# Mutating a minibinder against a gammaproteobacterial DNA-binding domain-containing protein

The target was a DNA-binding domain-containing protein from Gammaproteobacteria.

Target sequence, possibly a single domain of the protein: MTKTELLESIRNGENSFVEFKRDDIDNQKLARELVAFSNLEGGRVLLGVEDDRSVSGITRPDLEEWVMTTCRDKIRPPIIPTYEIIRDVEPGKDVAIISVEPGWTVHQVRHHNHPYYYIRVGTRIRDADRKEPRRLFQRRGSGMNEAIWSPRGASIR

Starting binder sequence: NLTQAEIEKRAIDLVNANPKKSKLLSKLHGIEVKAAKSEDGDLFATVSGVDDDGIEYSFQALVAK

Structure prediction before any mutation:
């Protein structure tokens, strides 16, 4: 992606293929976004861009390795992303672009133990991804046989 | 047991198997390959480089399970 294309993407805002994030998020939040893209039509995360479209830049050292480690260790099956970094998008402010293609399989975020975390619950219900507004740990009943609680990280509405 | 040279060849071949990534890789200079094992013991490698515009790219590949 060229710098001009990046600036246009920022100006156009978030959509179903583009998510803006600060680079200070934790690896669980990054993993959830990448899984959601891979399980749909693919897309990209712009690290160092605020929700208001301002460029906050990259402050995390070793960002590339942190991204790659997240993808191979926090996601099952692992996601294979493309990482780009564009320097000086604004003076002294870099932006990283993490791109994922549509997966051939359903990916899951690894949290403690792969699918048992999502199905453990007669008393607790997990929100499946970041687009679900409800709390992941609130009880919703037996839910384990419903698609919304599946190990594939389906959205909870 | 893979040597560093075998890891590099496999990683580059895997990146080149994707047409979009292959086109990008062909434009890059200063190619480096870094191996890393996952927590599950899978062998990954990251192929990285820089294009003529100074944009830095990295591609990950699963080299061996």
């Amino acid at each position: 992606m060229t710098k001009t294309e990046l600036l246009e993407s920022i100006r156009n805002g978030e959509n179903s293929f583009v998510e803006f994030k600060r680079d200070d998020i934790d690896n669980q939040k990054l993993a959830r976004e990448l899984v959601a893209f891979s399980n749909l039509e693919g897309g990209r995360v712009l690290l160092g861009v605020e929700d208001d479209r301002s460029v906050s830049g990259i402050t995390r050292p070793d960002l590339e390795e942190w991204v790659m480690t997240t993808c191979r260790d926090k996601i099952r099956p692992p996601i294979i992303p493309t990482y780009e970094i564009i320097r000086d998008v604004e003076p002294g402010k870099d932006v990283a672009i993490i791109s994922v293609e549509p997966g051939w399989t359903v990916h899951q975020v690894r949290h403690h133990n792969h699918p048992y975390y999502y199905i453990r619950v007669g008393t607790r219900i997990r929100d499946a991804d970041r687009k679900e507004p409800r709390r992941l740990f609130q009880r919703r009943g037996s839910g384990m046989n419903e698609a919304i609680w599946s190990p594939r990280g389906a959205s909870i509405r | 047991n893979l040597t560093q040279a075998e890891i590099e060849k496999r990683a580059i071949d895997l990146v080149n198997a994707n047409p979009k990534k292959s086109k990008l890789l062909s434009k890059l200079h200063g190619i480096e390959v870094k191996a890393a094992k996952s927590e599950d013991g899978d062998l990954f490698a990251t192929v990285s480089g820089v294009d003529d515009d100074g944009i830095e790219y990295s591609f990950q590949a699963l080299v061996a399970k």

All structures and binding changes described here were predicted by computation, and none was observed in an experiment.

## The second helix and the paired strand

The first mutant carried K21L, in the binder's second helix, where the lysine had only grazed target I80 and T82. Predicted affinity fell sharply. The leucine kept a faint contact with target T82, and binder T46 settled against target M68. These small shifts did not explain the loss. The starting design remained the parent sequence, meaning the best design so far, from which each mutant was made and against which it was judged.

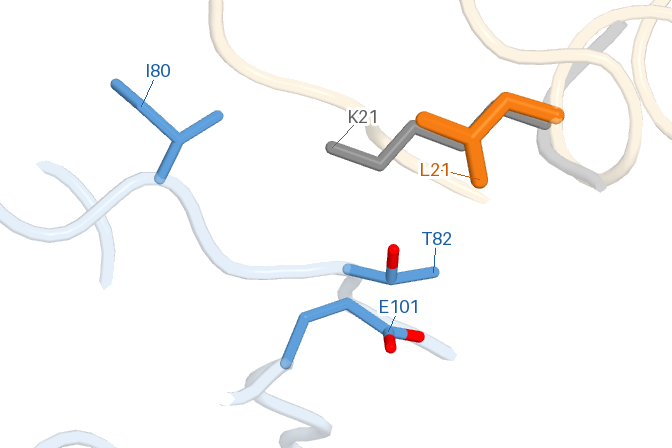
K21L near target I80, T82 and E101, with the old side chain in gray, the new one in orange and target residues in blue. Each close-up shows one of several predicted models, with close polar atoms joined by dashes; only those that persist from model to model count as bonds in the text.

S58A removed a hydroxyl from the binder's third strand. The serine had hydrogen-bonded to target E64, rested against E64 and Y83, and paired its backbone with that of Y83, as neighboring strands do in a sheet. Predicted binding was much weaker, and the mutant could not be placed reliably on the target. Alanine can make the same backbone bonds, so the lost hydroxyl, a natural partner for a carboxylate, was the likely cause.

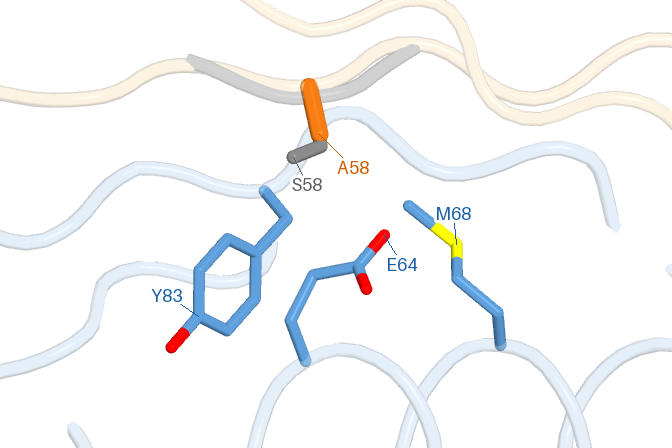
S58A overlaid on the parent's pose, with target E64, M68 and Y83.

## The acidic loop and the neighboring strands

The next mutant combined E39D, F44D and Q60M. In the binder's loop, E39 had made a backbone hydrogen bond to target D73. On its second strand, F44 had lain against target R72, P78 and I80, and on its third, Q60 had touched target M68 and hydrogen-bonded to R72. Predicted affinity dropped steeply, with no dependable model of the complex. Putting a charge against nonpolar proline and isoleucine was plausibly costly, although the effects of the three mutations could not be separated.

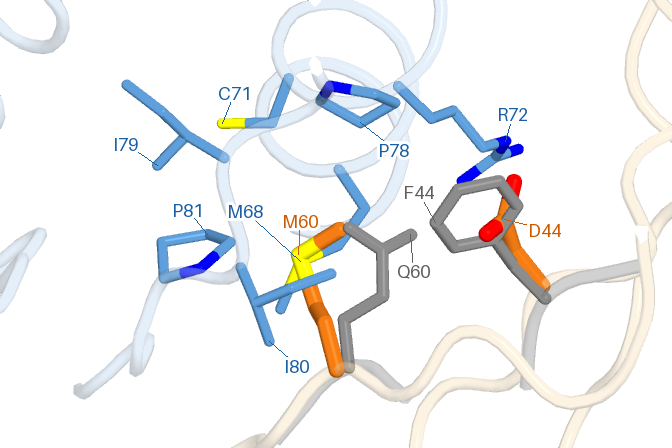
Q60M and F44D overlaid on the parent's pose, with target M68, C71, R72, P78, I80 and their neighbors.

S38T, E39D and E56K came together. Binder S38 had leaned on target R72, and E39 on target D73. Binder E56 had paired its backbone with target I85 and formed a salt bridge, a close pairing of opposite charges, with R87. The result was far weaker predicted binding and an uncertain placement. A lysine facing that arginine may have turned attraction into repulsion, though the other mutations could also have contributed.

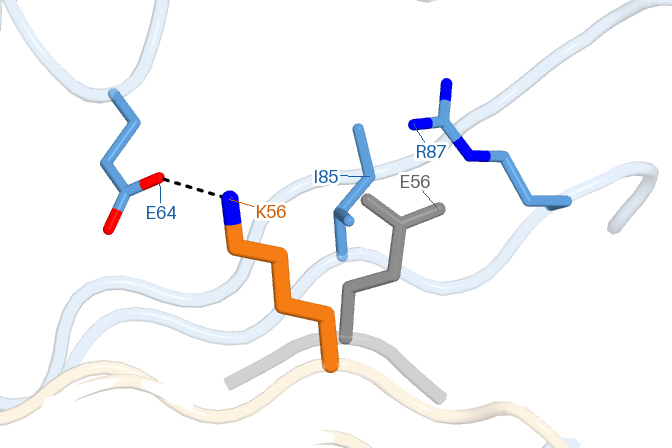
E56K with target E64, I85 and R87.

Another mutant joined K20F, E39K and D40E. Binder K20 had brushed target E101, E39 had sat beside the like-charged target D73, and D40 had formed salt bridges with target R76 and R110. Predicted affinity fell a long way, and no clear binding arrangement emerged. Any benefit from offering D73 a positive partner was apparently outweighed, perhaps because the altered loop fitted the arginines less well.

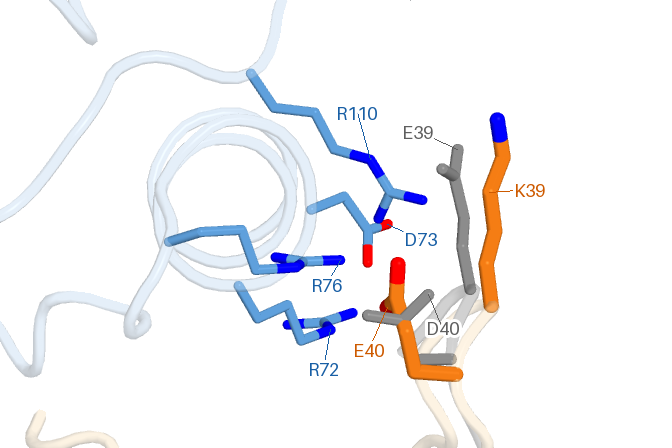
E39K and D40E overlaid on the parent's pose, with target R72, D73, R76 and R110.

A36W, D40F and E56W introduced three aromatic side chains. Binder A36 had just reached target R72, while D40 had paired with target R76 and R110, and E56 with target R87. Binding was predicted to be much weaker, and the new contacts could not be assigned. Lost salt bridges and crowding by the large rings were both reasonable explanations.

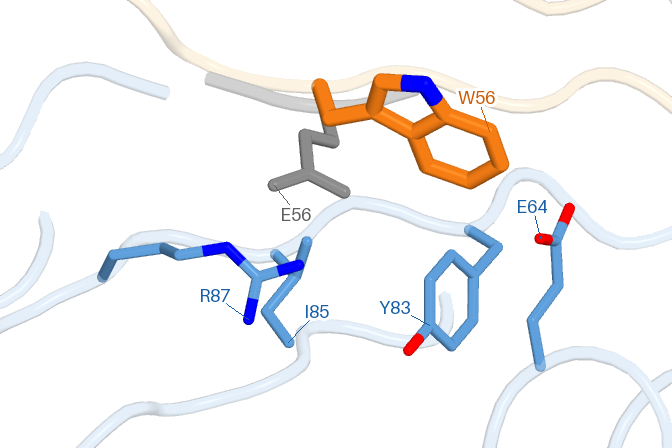
E56W with target E64, Y83, I85 and R87.

## The face and edge of the sheet

T46N changed a second-strand threonine that had made only glancing contact with target E64 and M68. Predicted affinity fell heavily, leaving no trustworthy pose. Such light contacts offered little explanation. Threonine favors strands more than asparagine does, so the cost may have arisen within the binder's own sheet.

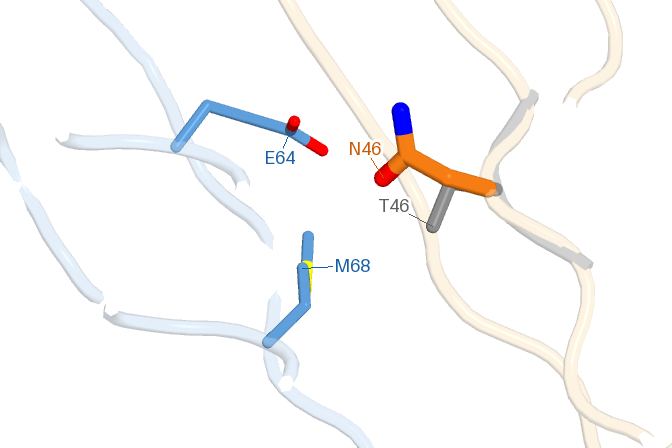
T46N overlaid on the parent's pose, with target E64 and M68.

F44Y, I55R and E56D were tested as a set. Binder F44 had nestled among target R72, P78 and I80, I55 had rested on target I86, and E56 had engaged target I85 and R87. This mutant had much weaker predicted binding and no settled position. The tyrosine hydroxyl might have lacked room, the new arginine might have been repelled by target R87, or the shorter aspartate might have fallen short of it.

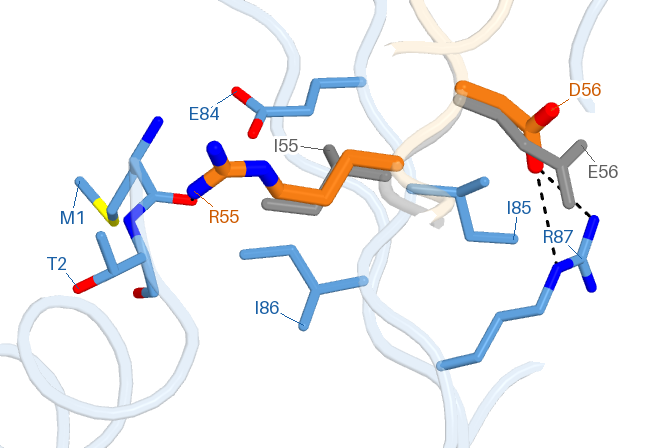
E56D and I55R with target M1, T2, E84, I85, I86 and R87.

Q60I put a branched, nonpolar side chain in place of the glutamine that had lain on target M68 and hydrogen-bonded to R72. A large fall in predicted affinity followed, and the complex was poorly defined. Isoleucine could in principle suit the methionine, but its side chain cannot accept a hydrogen bond from the arginine, which was probably part of the cost.

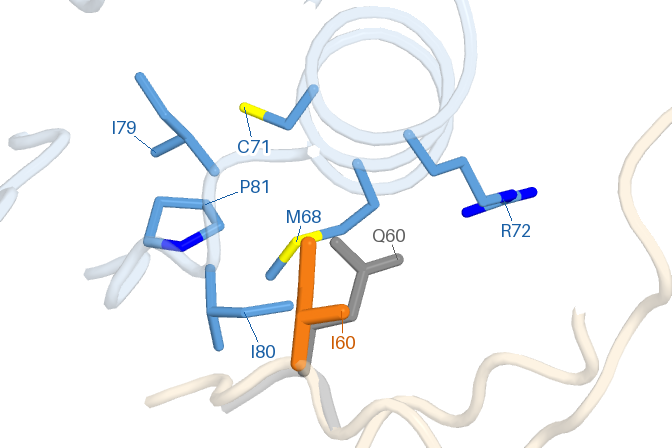
Q60I overlaid on the parent's pose, with target M68, C71, R72, I79, I80 and P81.

K37D reversed a charge on the binder's first strand, where the lysine had scarcely met target R72. Predicted binding became far weaker, with no reliable pose to inspect. Direct contacts did not account for this. One possibility was that another acid near binder E39 and D40 disturbed the loop.

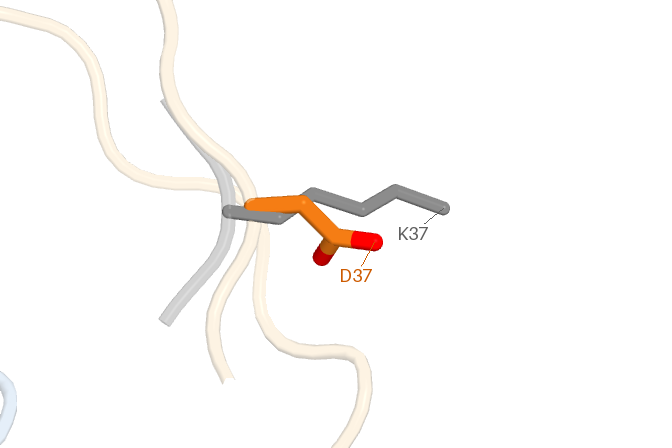
K37D overlaid on the parent's pose, with no target residue near enough to draw.

I55T placed a smaller, more polar residue on the third strand, where isoleucine had pressed against target I86. Predicted affinity rose, and this mutant became the parent sequence. The threonine only skimmed target I85 and I86, so no added contact explained the gain. It may have kept the branched shape that suits a strand while tolerating a partly exposed site better.

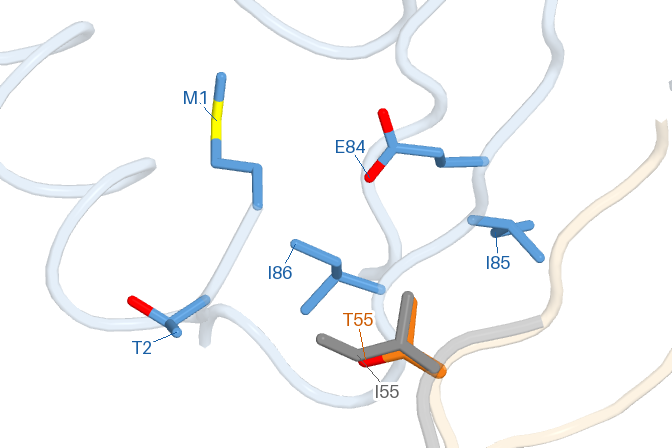
I55T with target M1, T2, E84, I85 and I86.

## Along the target helix

On the parent sequence now carrying T55, Q60E exchanged an amide for a carboxylate of similar size. The glutamine had contacted target M68 and R72, with a hydrogen bond to the latter. Predicted affinity fell markedly, and the binder had no convincing placement. The parent's contacts did not explain the result, since an acid beside an arginine would ordinarily look favorable.

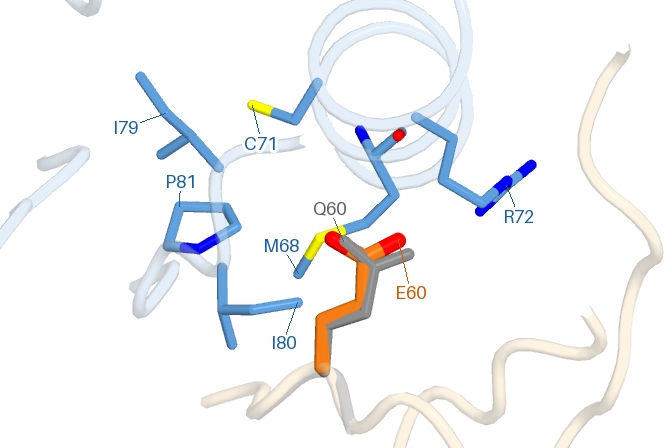
Q60E overlaid on the parent's pose, with target M68, C71, R72, I79, I80 and P81.

K34F, E39G and L62I made up the next mutant. In the parent sequence, K34 had formed salt bridges with target E64 and E65, E39 had bonded to target D73, and L62 had lacked a consistent partner. Predicted binding was far weaker, and the interface was unresolved. Phenylalanine could not complement the acids of the target helix, and glycine may have loosened the loop, but neither mutation was tested alone.

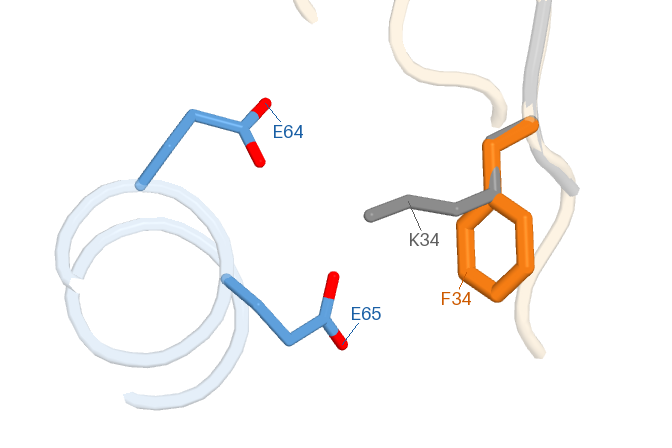
K34F overlaid on the parent's pose, with target E64 and E65.

A36Q, E39F and F44A altered the surface around target R72. Binder A36 had lightly touched that arginine, E39 had lain against target D73, and F44 had covered target R72, P78 and I80. Predicted affinity dropped greatly, without a credible bound structure. Removing the ring at position 44 probably left a gap, although the larger residues at 36 and 39 may also have interfered.

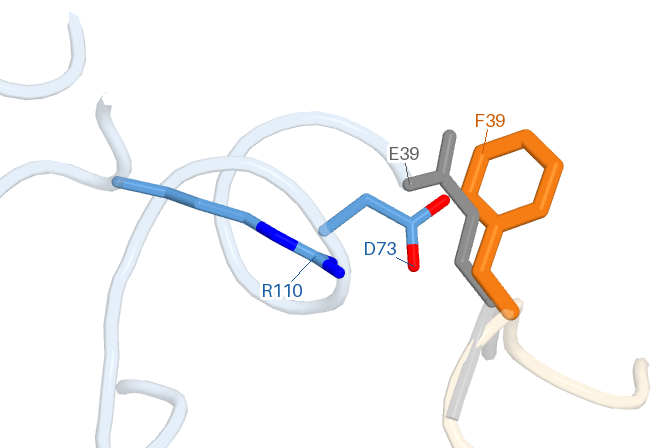
E39F overlaid on the parent's pose, with target D73 and R110.

H29K, D40Y and Q60E were introduced together. Binder H29, in a loop, had made no lasting target contact. D40 had paired with target R76 and R110, and Q60 had touched target M68 and hydrogen-bonded to R72. Predicted binding was stronger, and all three mutations joined I55T in the parent sequence.

Binder K29 still had no regular partner, while Y40 gave up the salt bridges and lay against target D73 and R76. E60 fitted against target M68 and I80 and formed a salt bridge with R72, which also gained a hydrogen bond from binder T46. Because Q60E alone had sharply lowered predicted affinity in the same parent, H29K, D40Y or both made the difference. The tyrosine, being at the interface, may have helped seat the binder so that the glutamate could reach its partner.

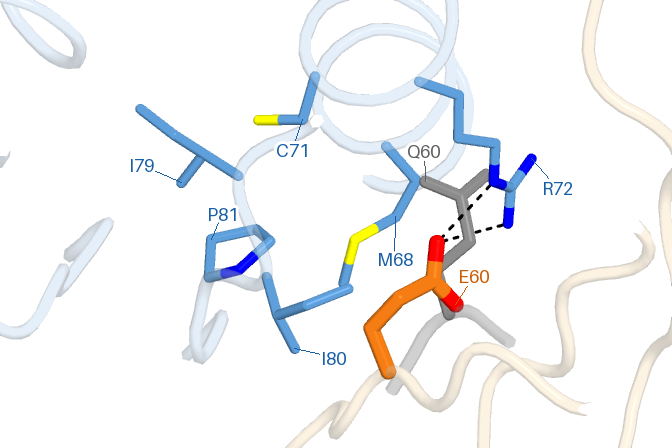
Q60E with target M68, C71, R72, I79, I80 and P81.

E60N shortened and neutralized the side chain that had touched target M68 and I80 and paired with R72. Predicted affinity fell far below that of the new parent, and no pose was well supported. Asparagine probably lacked the reach of glutamine or glutamate, as well as the charge needed for the salt bridge.

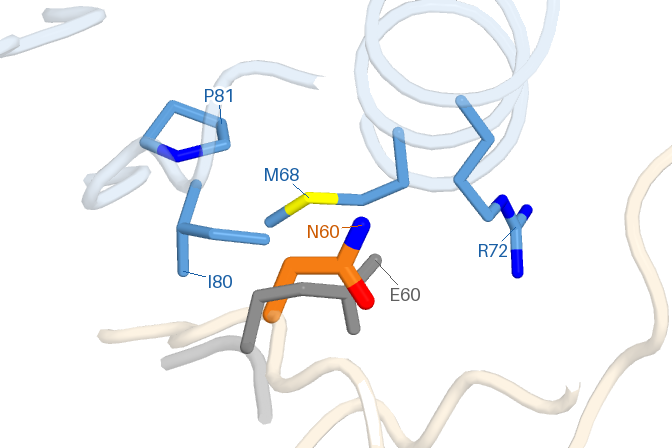
E60N with target M68, R72, I80 and P81.

## The loop beside target D73

E39M removed the negative charge from a binder residue that had rested against the likewise negative target D73 and made a backbone hydrogen bond to it. Predicted binding was much weaker. Methionine kept both the hydrogen bond and the close contact, so the interface gave no evident reason. The glutamate may have supported the loop's shape or solvation, or been drawn toward the target arginines nearby.

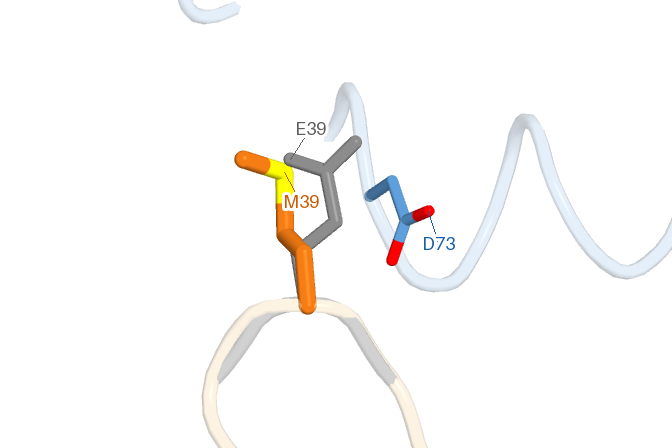
E39M with target D73.

A36Q, E39Y and S58H spanned the loop and two strands. Binder A36 had grazed target R72, E39 had met target D73, and S58 had hydrogen-bonded to target E64 and the backbone of Y83. There was a steep fall in predicted affinity, and the binding geometry was uncertain. Histidine may have crowded the paired strands, in keeping with the sensitivity seen in S58A, though the other mutations could have shared the blame.

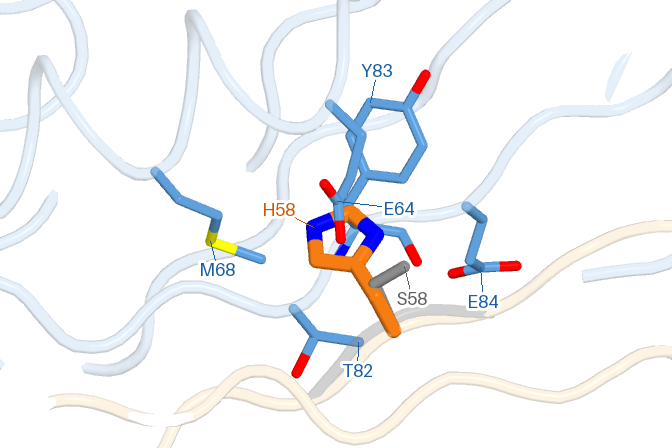
S58H overlaid on the parent's pose, with target E64, M68, T82, Y83 and E84.

Y40L replaced the binder tyrosine that had lain against target D73 and R76. Predicted affinity fell substantially, with no secure placement, and the tyrosine was retained. Leucine offered neither the charge of aspartate nor the hydroxyl-bearing ring of tyrosine, so it was probably a poor match for this charged patch.

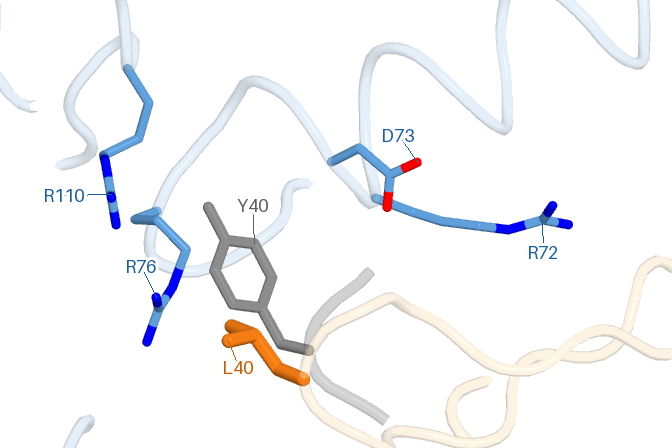
Y40L overlaid on the parent's pose, with target R72, D73, R76 and R110.

## The interface as a whole

The best design carried H29K, D40Y, I55T and Q60E. Its predicted binding was far stronger than that of the starting design, and its interface was modelled with confidence.

Final binder sequence: NLTQAEIEKRAIDLVNANPKKSKLLSKLKGIEVKAAKSEYGDLFATVSGVDDDGTEYSFEALVAK

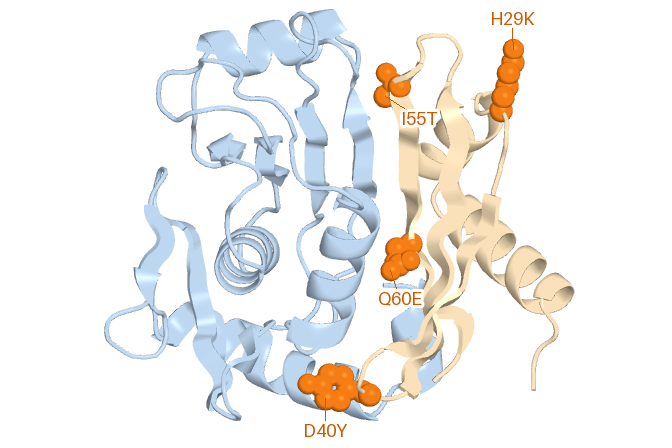
The final complex, with the target in pale blue, the binder in pale orange and side chains that differ from the start as orange spheres.

The predictions favored a binder whose third strand paired with the target's, through backbone bonds from E56 to target I85 and from S58 to target Y83. Glutamate at 56 also reached target R87, and the small hydroxyl-bearing side chain at 58 suited target E64. Alongside them, binder Y57 met target M1 and E84, and F59 rested on target T82. Threonine was preferred to isoleucine at 55.

Around the target helix, the favored binder had a positive K34 near target E65 and an aromatic F44 against target R72, P78 and I80. Binder T46 and E60 supplied polar partners for that arginine, although the glutamate was favored only in the company of K29 and Y40. In the loop, the predictions supported glutamate at 39, despite the neighboring acid, and tyrosine over leucine at 40.

They argued against removing the hydroxyl at 58, using a shorter or nonpolar residue at 60, and putting leucine at 21, aspartate at 37 or asparagine at 46, even though those last three positions had hardly touched the target at the start.